The starting design was a 125-residue nanobody directed at a bacterial nucleoid-associated protein of the YbaB/EbfC family.

Target sequence: MFDKIKDLYHLKKQASALQKELSETIIEVTSPDDLIKVEMSCDQKVKSIHIDASYLDPSRQENLELQLKNVLASALSQSQQVAANKMKEMGGLEGLMGGM

Starting design: QVQLVESGGGLVQAGGSLRLACIASGRTSSIVRVAWFRQAPGKEREFVAAISWTLGNTYYGESVKGRFTISRDNAKNTVYLQMNRLKPEDTAVYFCAAADPGYVNYSRPDDYDFWGQGTQVTVSS

All structures and outcomes described here are model predictions, and none was measured. Numbering is sequential along each chain, not by antibody convention. Mutated residues always belong to the binder, and their contact partners to the target.

The binder's CDR3 ran along target E24 to I26, pairing backbone to backbone, and reached the helical residues E21, V82 and K86. CDR2 covered the strands around target E28, E39 and H50, while R33 of CDR1 formed a salt bridge with E39.

## Step 1

L55H, N57R and Y106R replaced a leucine lying over target E28, K37, E39 and H50, an asparagine against E39, and a tyrosine against E24 and I26. The predicted effect on binding was strongly negative. The variant could not be placed reliably, so contacts offered no explanation.

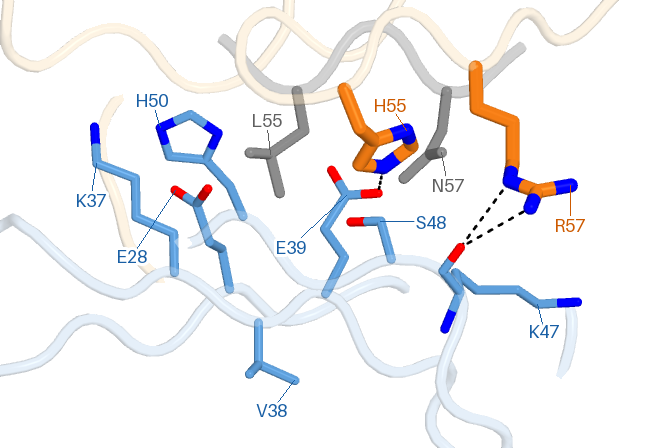
L55H and N57R near target K37, E39 and H50, with old side chains gray, new ones orange and target residues blue. Throughout, dashed lines are the polar contacts of just the one model drawn; some don't hold up in repeat predictions, and the text doesn't count them.

## Step 2

S52G, Y59F and N105Q altered hydrogen-bonding residues: S52 and Y59 bonded to target E39, and N105 to E21. Modelled engagement fell sharply. Q105 bonded to E24 instead, and F59 still touched I26. Removing both hydroxyls from the E39 carboxylate may have been costly.

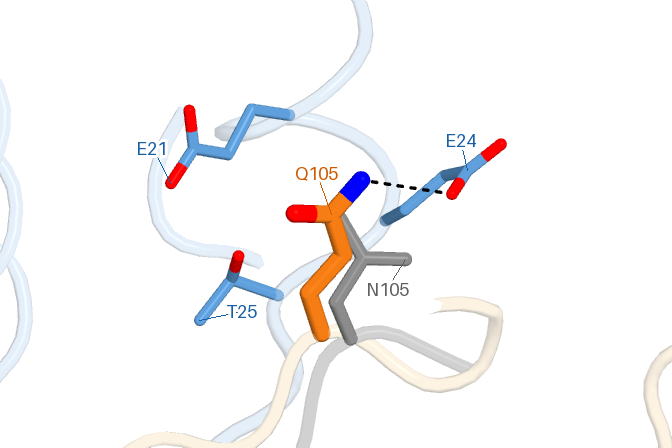
N105Q with target E21, E24 and T25.

## Step 3

T54R, N57T, D100T and Y103I came next. T54 had hydrogen-bonded to target E28, N57 had touched E39, D100 had lacked a steady partner, and Y103 had rested against T25, V82 and K86. This form was predicted to perform better and became the best design so far. R54 formed a salt bridge with E28, T57 bonded to E39 and S48, and I103 met I27 and V82; T100 remained unengaged. Charge pairing and a better hydrophobic fit plausibly contributed, though neither was isolated.

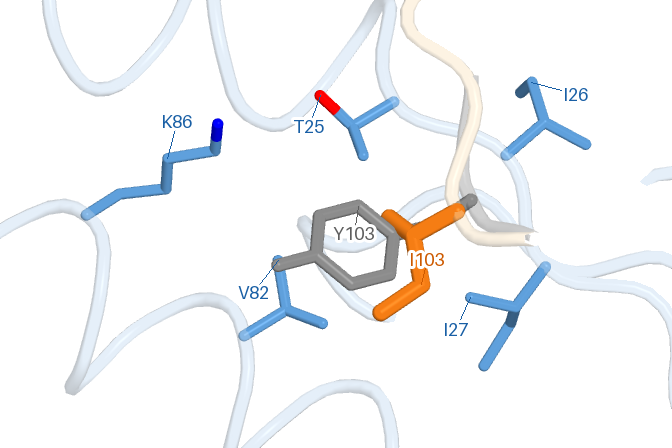
Y103I with target T25, I27, V82 and K86.

## Step 4

R33H, R54K and Y106V changed the arginines paired with target E39 and E28, and the tyrosine against E24 and I26. By the model's reckoning, the variant bound more weakly than the best design so far. H33 retained a hydrogen bond to E39, but K54 only grazed E28 and V106 lost I26, suggesting that the shorter side chains lacked reach.

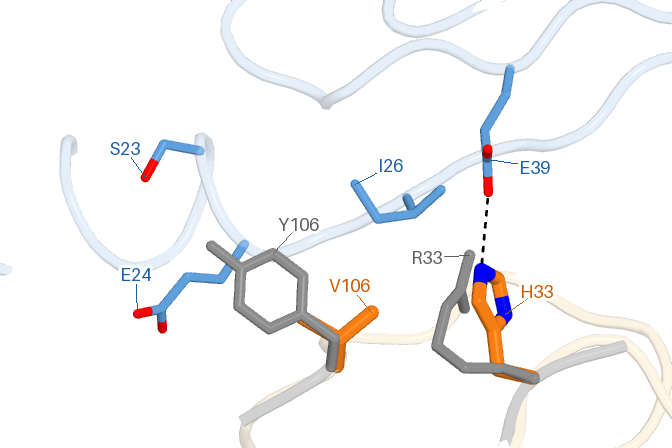
Y106V and R33H with target E24, I26 and E39.

## Step 5

R33N, I103L, N105D and R108K affected contacts with target I26 and E39, I27 and V82, and E21 and E24, plus an arginine close to K86. Predicted binding was far worse than that of the best design so far. No dependable pose emerged, although an aspartate beside E21 and E24 might be repelled.

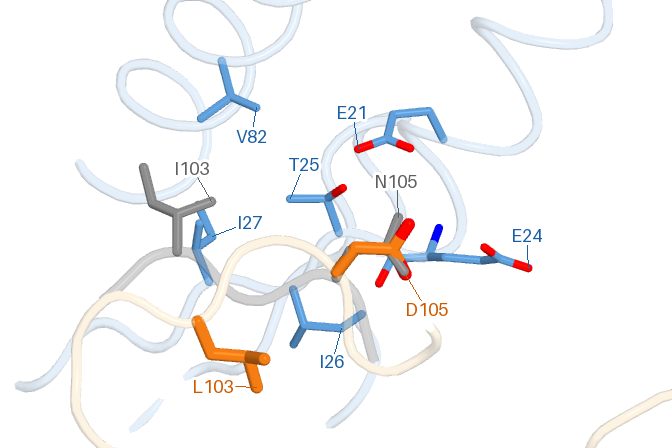
I103L and N105D, superimposed on the earlier design's pose, near target E21, E24, I27 and V82.

## Step 6

Y59D, I103M and N105Q replaced residues touching target I26 and K47, I27 and V82, and E21 and E24, respectively. The computed effect was strongly negative. M103 and Q105 both added contact with T25. D59 formed a salt bridge with K47 but left I26, perhaps a poor exchange for the aromatic ring.

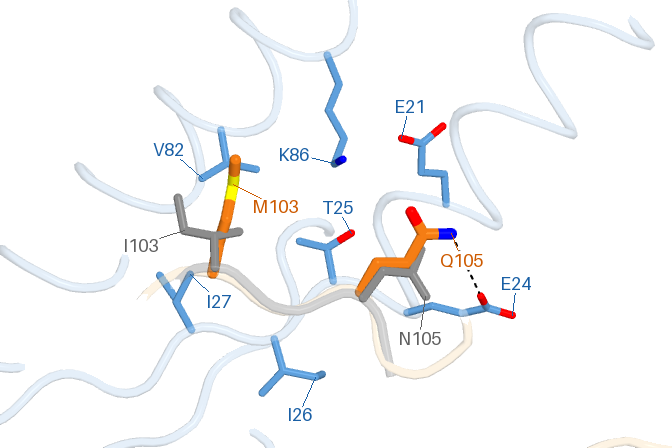
N105Q and I103M with target E21, E24, T25, I27 and V82.

## Step 7

R33M, G102T and N105A changed the arginine paired with target E39, a glycine skimming I26, and the asparagine bonded to E21. Predicted engagement improved, and all three were carried forward. M33 kept the I26 contact, A105 touched little, and T102 made a backbone hydrogen bond with E28. Extended backbone pairing may have outweighed the lost polar contacts, as threonine favors strand conformations.

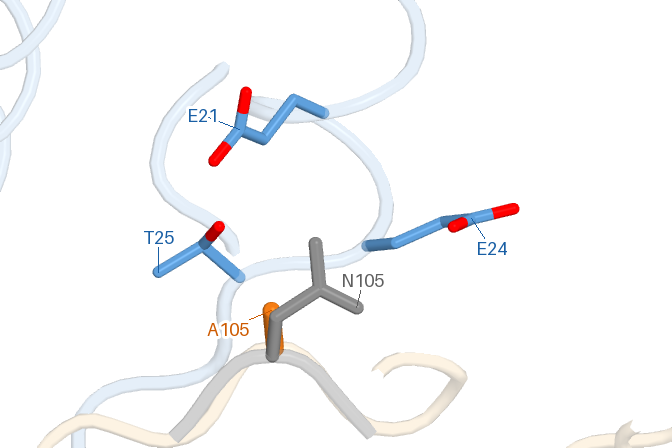
N105A with target E21, E24 and T25.

## Step 8

S52R, T57R and T102W replaced the serine and threonine bonded to target E39 and the threonine paired with the E28 backbone. This form was predicted to perform far worse than the best design so far. Its position was uncertain, but such bulky side chains may have crowded the interface.

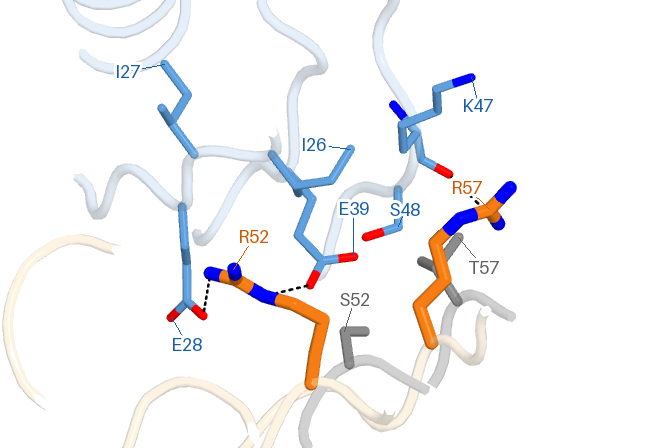
T57R and S52R near target E28, E39 and S48.

## Step 9

L55I, V104I, A105P and S107N were combined. L55 had spanned target E28, K37, E39, S48 and I49; V104 had paired with the I26 backbone, A105 had brushed E24 and T25, and S107 had bonded to E24. The model judged the variant a weaker binder. The mutated CDR3 positions kept their contacts, but I55 retained only K37 and E39, so isoleucine may fit this surface less well.

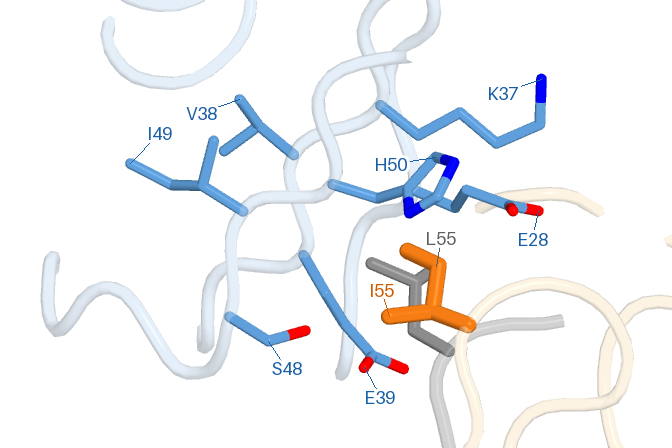
L55I with target E28, K37, E39, S48 and I49.

## Step 10

V32T, S52G, L55F and A105N changed a valine skimming target E28, the serine bonded to E39, the broadly contacting leucine, and the alanine near E24. Predicted binding was on par with that of the best design so far, which was retained. N105 bonded to E21, G52 lost the E39 bond, and F55 covered K37, E39 and H50. Gains and losses may have cancelled.

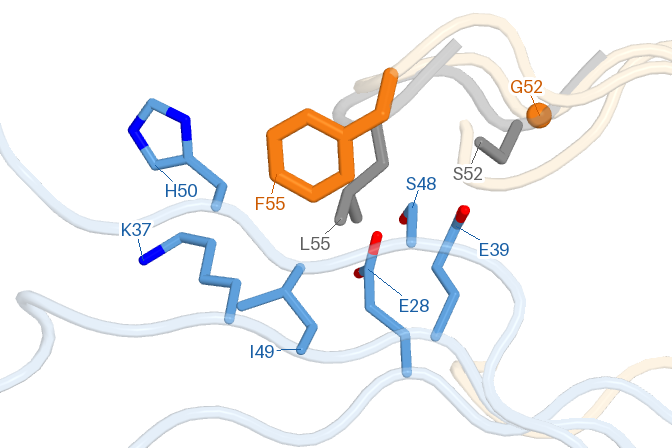
L55F and S52G with target E28, K37, E39 and H50.

## Step 11

V32T and A105N were then tried alone, replacing residues in slight contact with target E28 and with E24 and T25. The predicted effect was positive, and both were kept. N105 settled against E24, a possible source of the gain, while T32 stayed peripheral. Comparison with step 10 suggested that S52G and L55F together had offset this benefit.

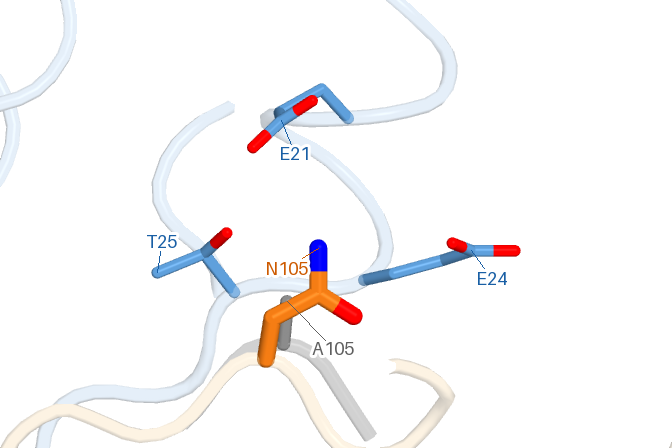
A105N with target E21, E24 and T25.

## Step 12

Y59D, N105H and Y106E replaced the tyrosine touching target I26, K47 and E39, the asparagine against E24, and the tyrosine against E24 and I26. Modelled engagement was greatly reduced. H105 bonded to E21 and E24, but D59 had no lasting partner and E106 lost I26. Uncovering I26 while adding negative charge to an acidic site was probably unfavorable.

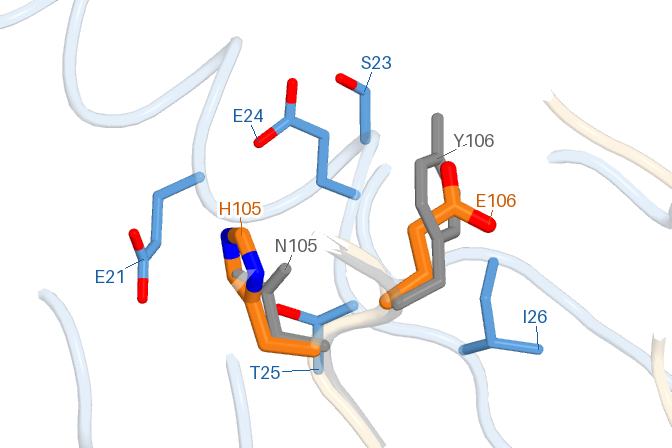
N105H and Y106E with target E21, E24 and I26.

## Step 13

Y59R, T102G, I103L and R108H altered contacts with target I26, K47 and E39, the E28 backbone, I27 and V82, and E21, respectively. This form was predicted to perform far worse than the best design so far. R59 formed a salt bridge with E39 and L103 added T25, but G102 lost the backbone bond and H108 scarcely reached E21. Shortened pairing and the missing tyrosine were plausible causes.

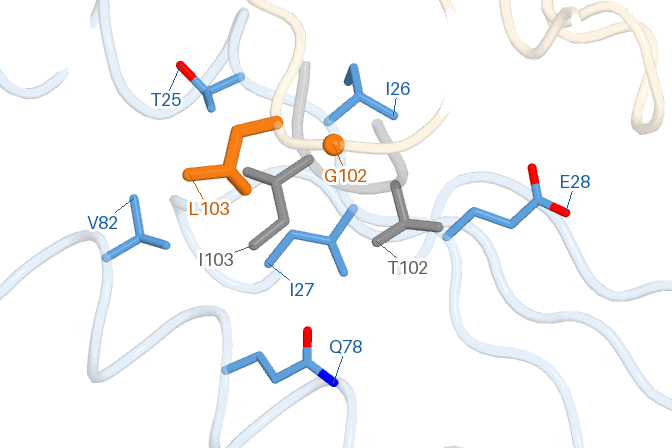
I103L and T102G with target I26, I27, E28 and V82.

## Step 14

T57D and R108N replaced the threonine bonded to target E39 and the arginine that paired with E21 near K86. The model rated the variant about equal to the best design so far, and it was not adopted. D57 touched K47 and bonded to S48 but lay near the like-charged E39; N108 disengaged. Each position may have traded attraction against repulsion.

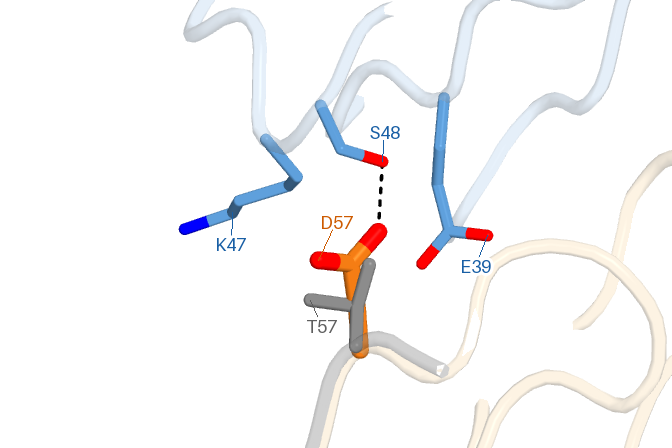
T57D with target E39, K47 and S48.

## Step 15

M33I, S52R, R54I and N105P changed residues engaging target I26, E39, E28 and K37, and E24, respectively. Predicted binding was much worse than that of the best design so far. Without a trustworthy pose the cause remained unclear, though isoleucine could not preserve the E28 salt bridge.

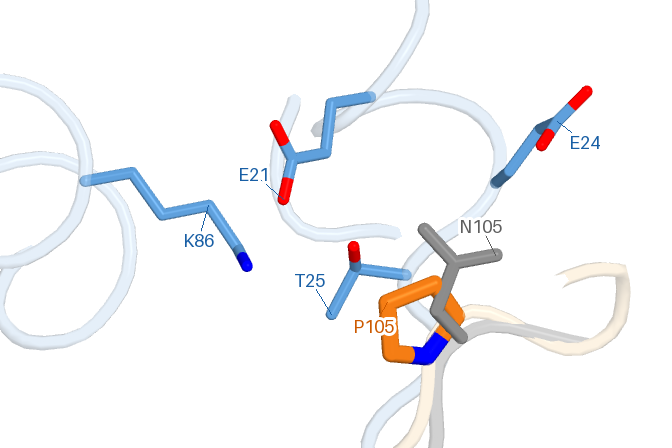
N105P near target E21, E24 and T25.

## Step 16

S52R, Y59W, N105H and R108W replaced both hydroxyl-bearing residues at 52 and 59 that bonded to target E39, along with contacts to E24 and E21. The computed effect was strongly negative. R52 formed salt bridges with E28 and E39, and H105 bonded to E24, while W59 lost its hydrogen bond and W108 merely touched E21. The new salt bridges may not have compensated for the added bulk and lost bonds.

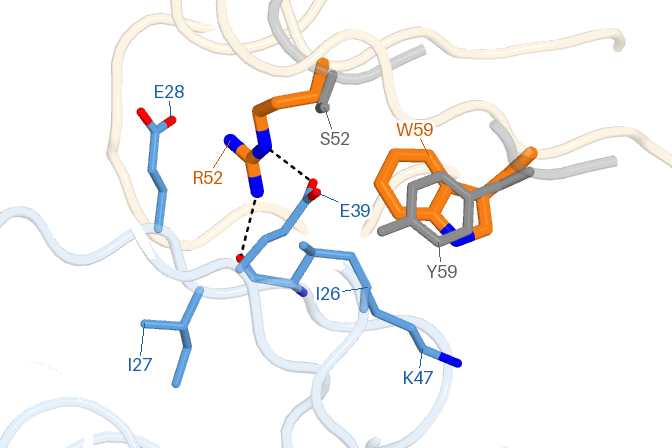
S52R and Y59W with target I26, E28, E39 and K47.

## Step 17

S52I, T102I, Y106R and S107T changed residues bonded to target E39, the E28 backbone, the E24 backbone and E24, respectively; Y106 also touched I26. Predicted engagement dropped steeply. The backbone pairing and the bond from position 107 survived, and R106 reached the S23 backbone. However, I52 could not bond to E39 and R106 left I26, either of which may have mattered.

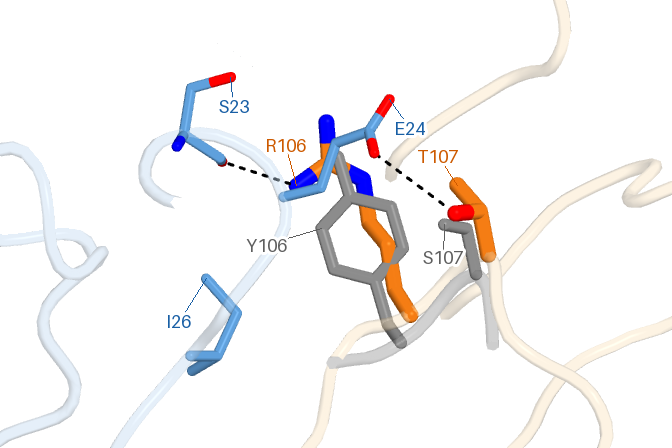
Y106R and S107T with target S23, E24 and I26.

## Final design and target preferences

The best design overall came from step 11 and carried V32T, R33M, T54R, N57T, D100T, G102T and Y103I. It was predicted to bind far better than the start, with a confidently modelled interface.

Final design: QVQLVESGGGLVQAGGSLRLACIASGRTSSITMVAWFRQAPGKEREFVAAISWRLGTTYYGESVKGRFTISRDNAKNTVYLQMNRLKPEDTAVYFCAAATPTIVNYSRPDDYDFWGQGTQVTVSS

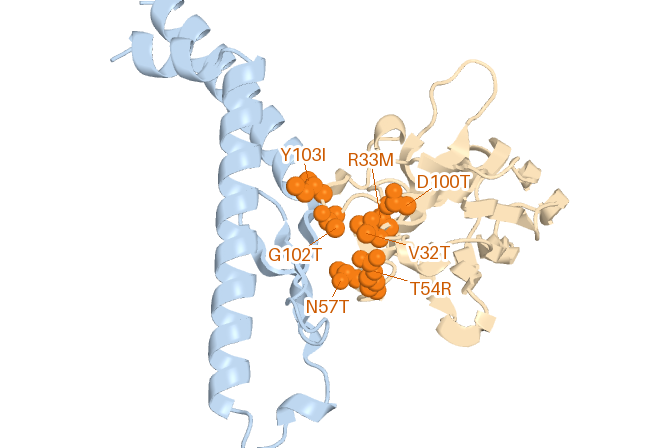
The final complex, with the target pale blue, the binder pale orange, and side chains differing from the start as orange spheres.

The predictions favored backbone pairing of binder T102, V104 and Y106 with target E28, I26 and E24. Around this, they favored methionine at 33 and tyrosines at 59 and 106 covering target I26, and isoleucine at 103 against I27 and V82. Target E39 appeared best served by hydroxyls at binder positions 52, 57 and 59, with leucine at 55 alongside and arginine at 54 pairing with E28. Asparagine at 105 and serine at 107 suited target E24, while the salt bridge from binder R108 seemed less essential.

Because mutations came in groups, individual preferences remain inferences. Still, every variant that replaced binder Y59 or Y106, or put a larger residue at 52, was predicted to bind worse. The predictions thus favored keeping those residues over adding arginines simply because the target surface is acidic.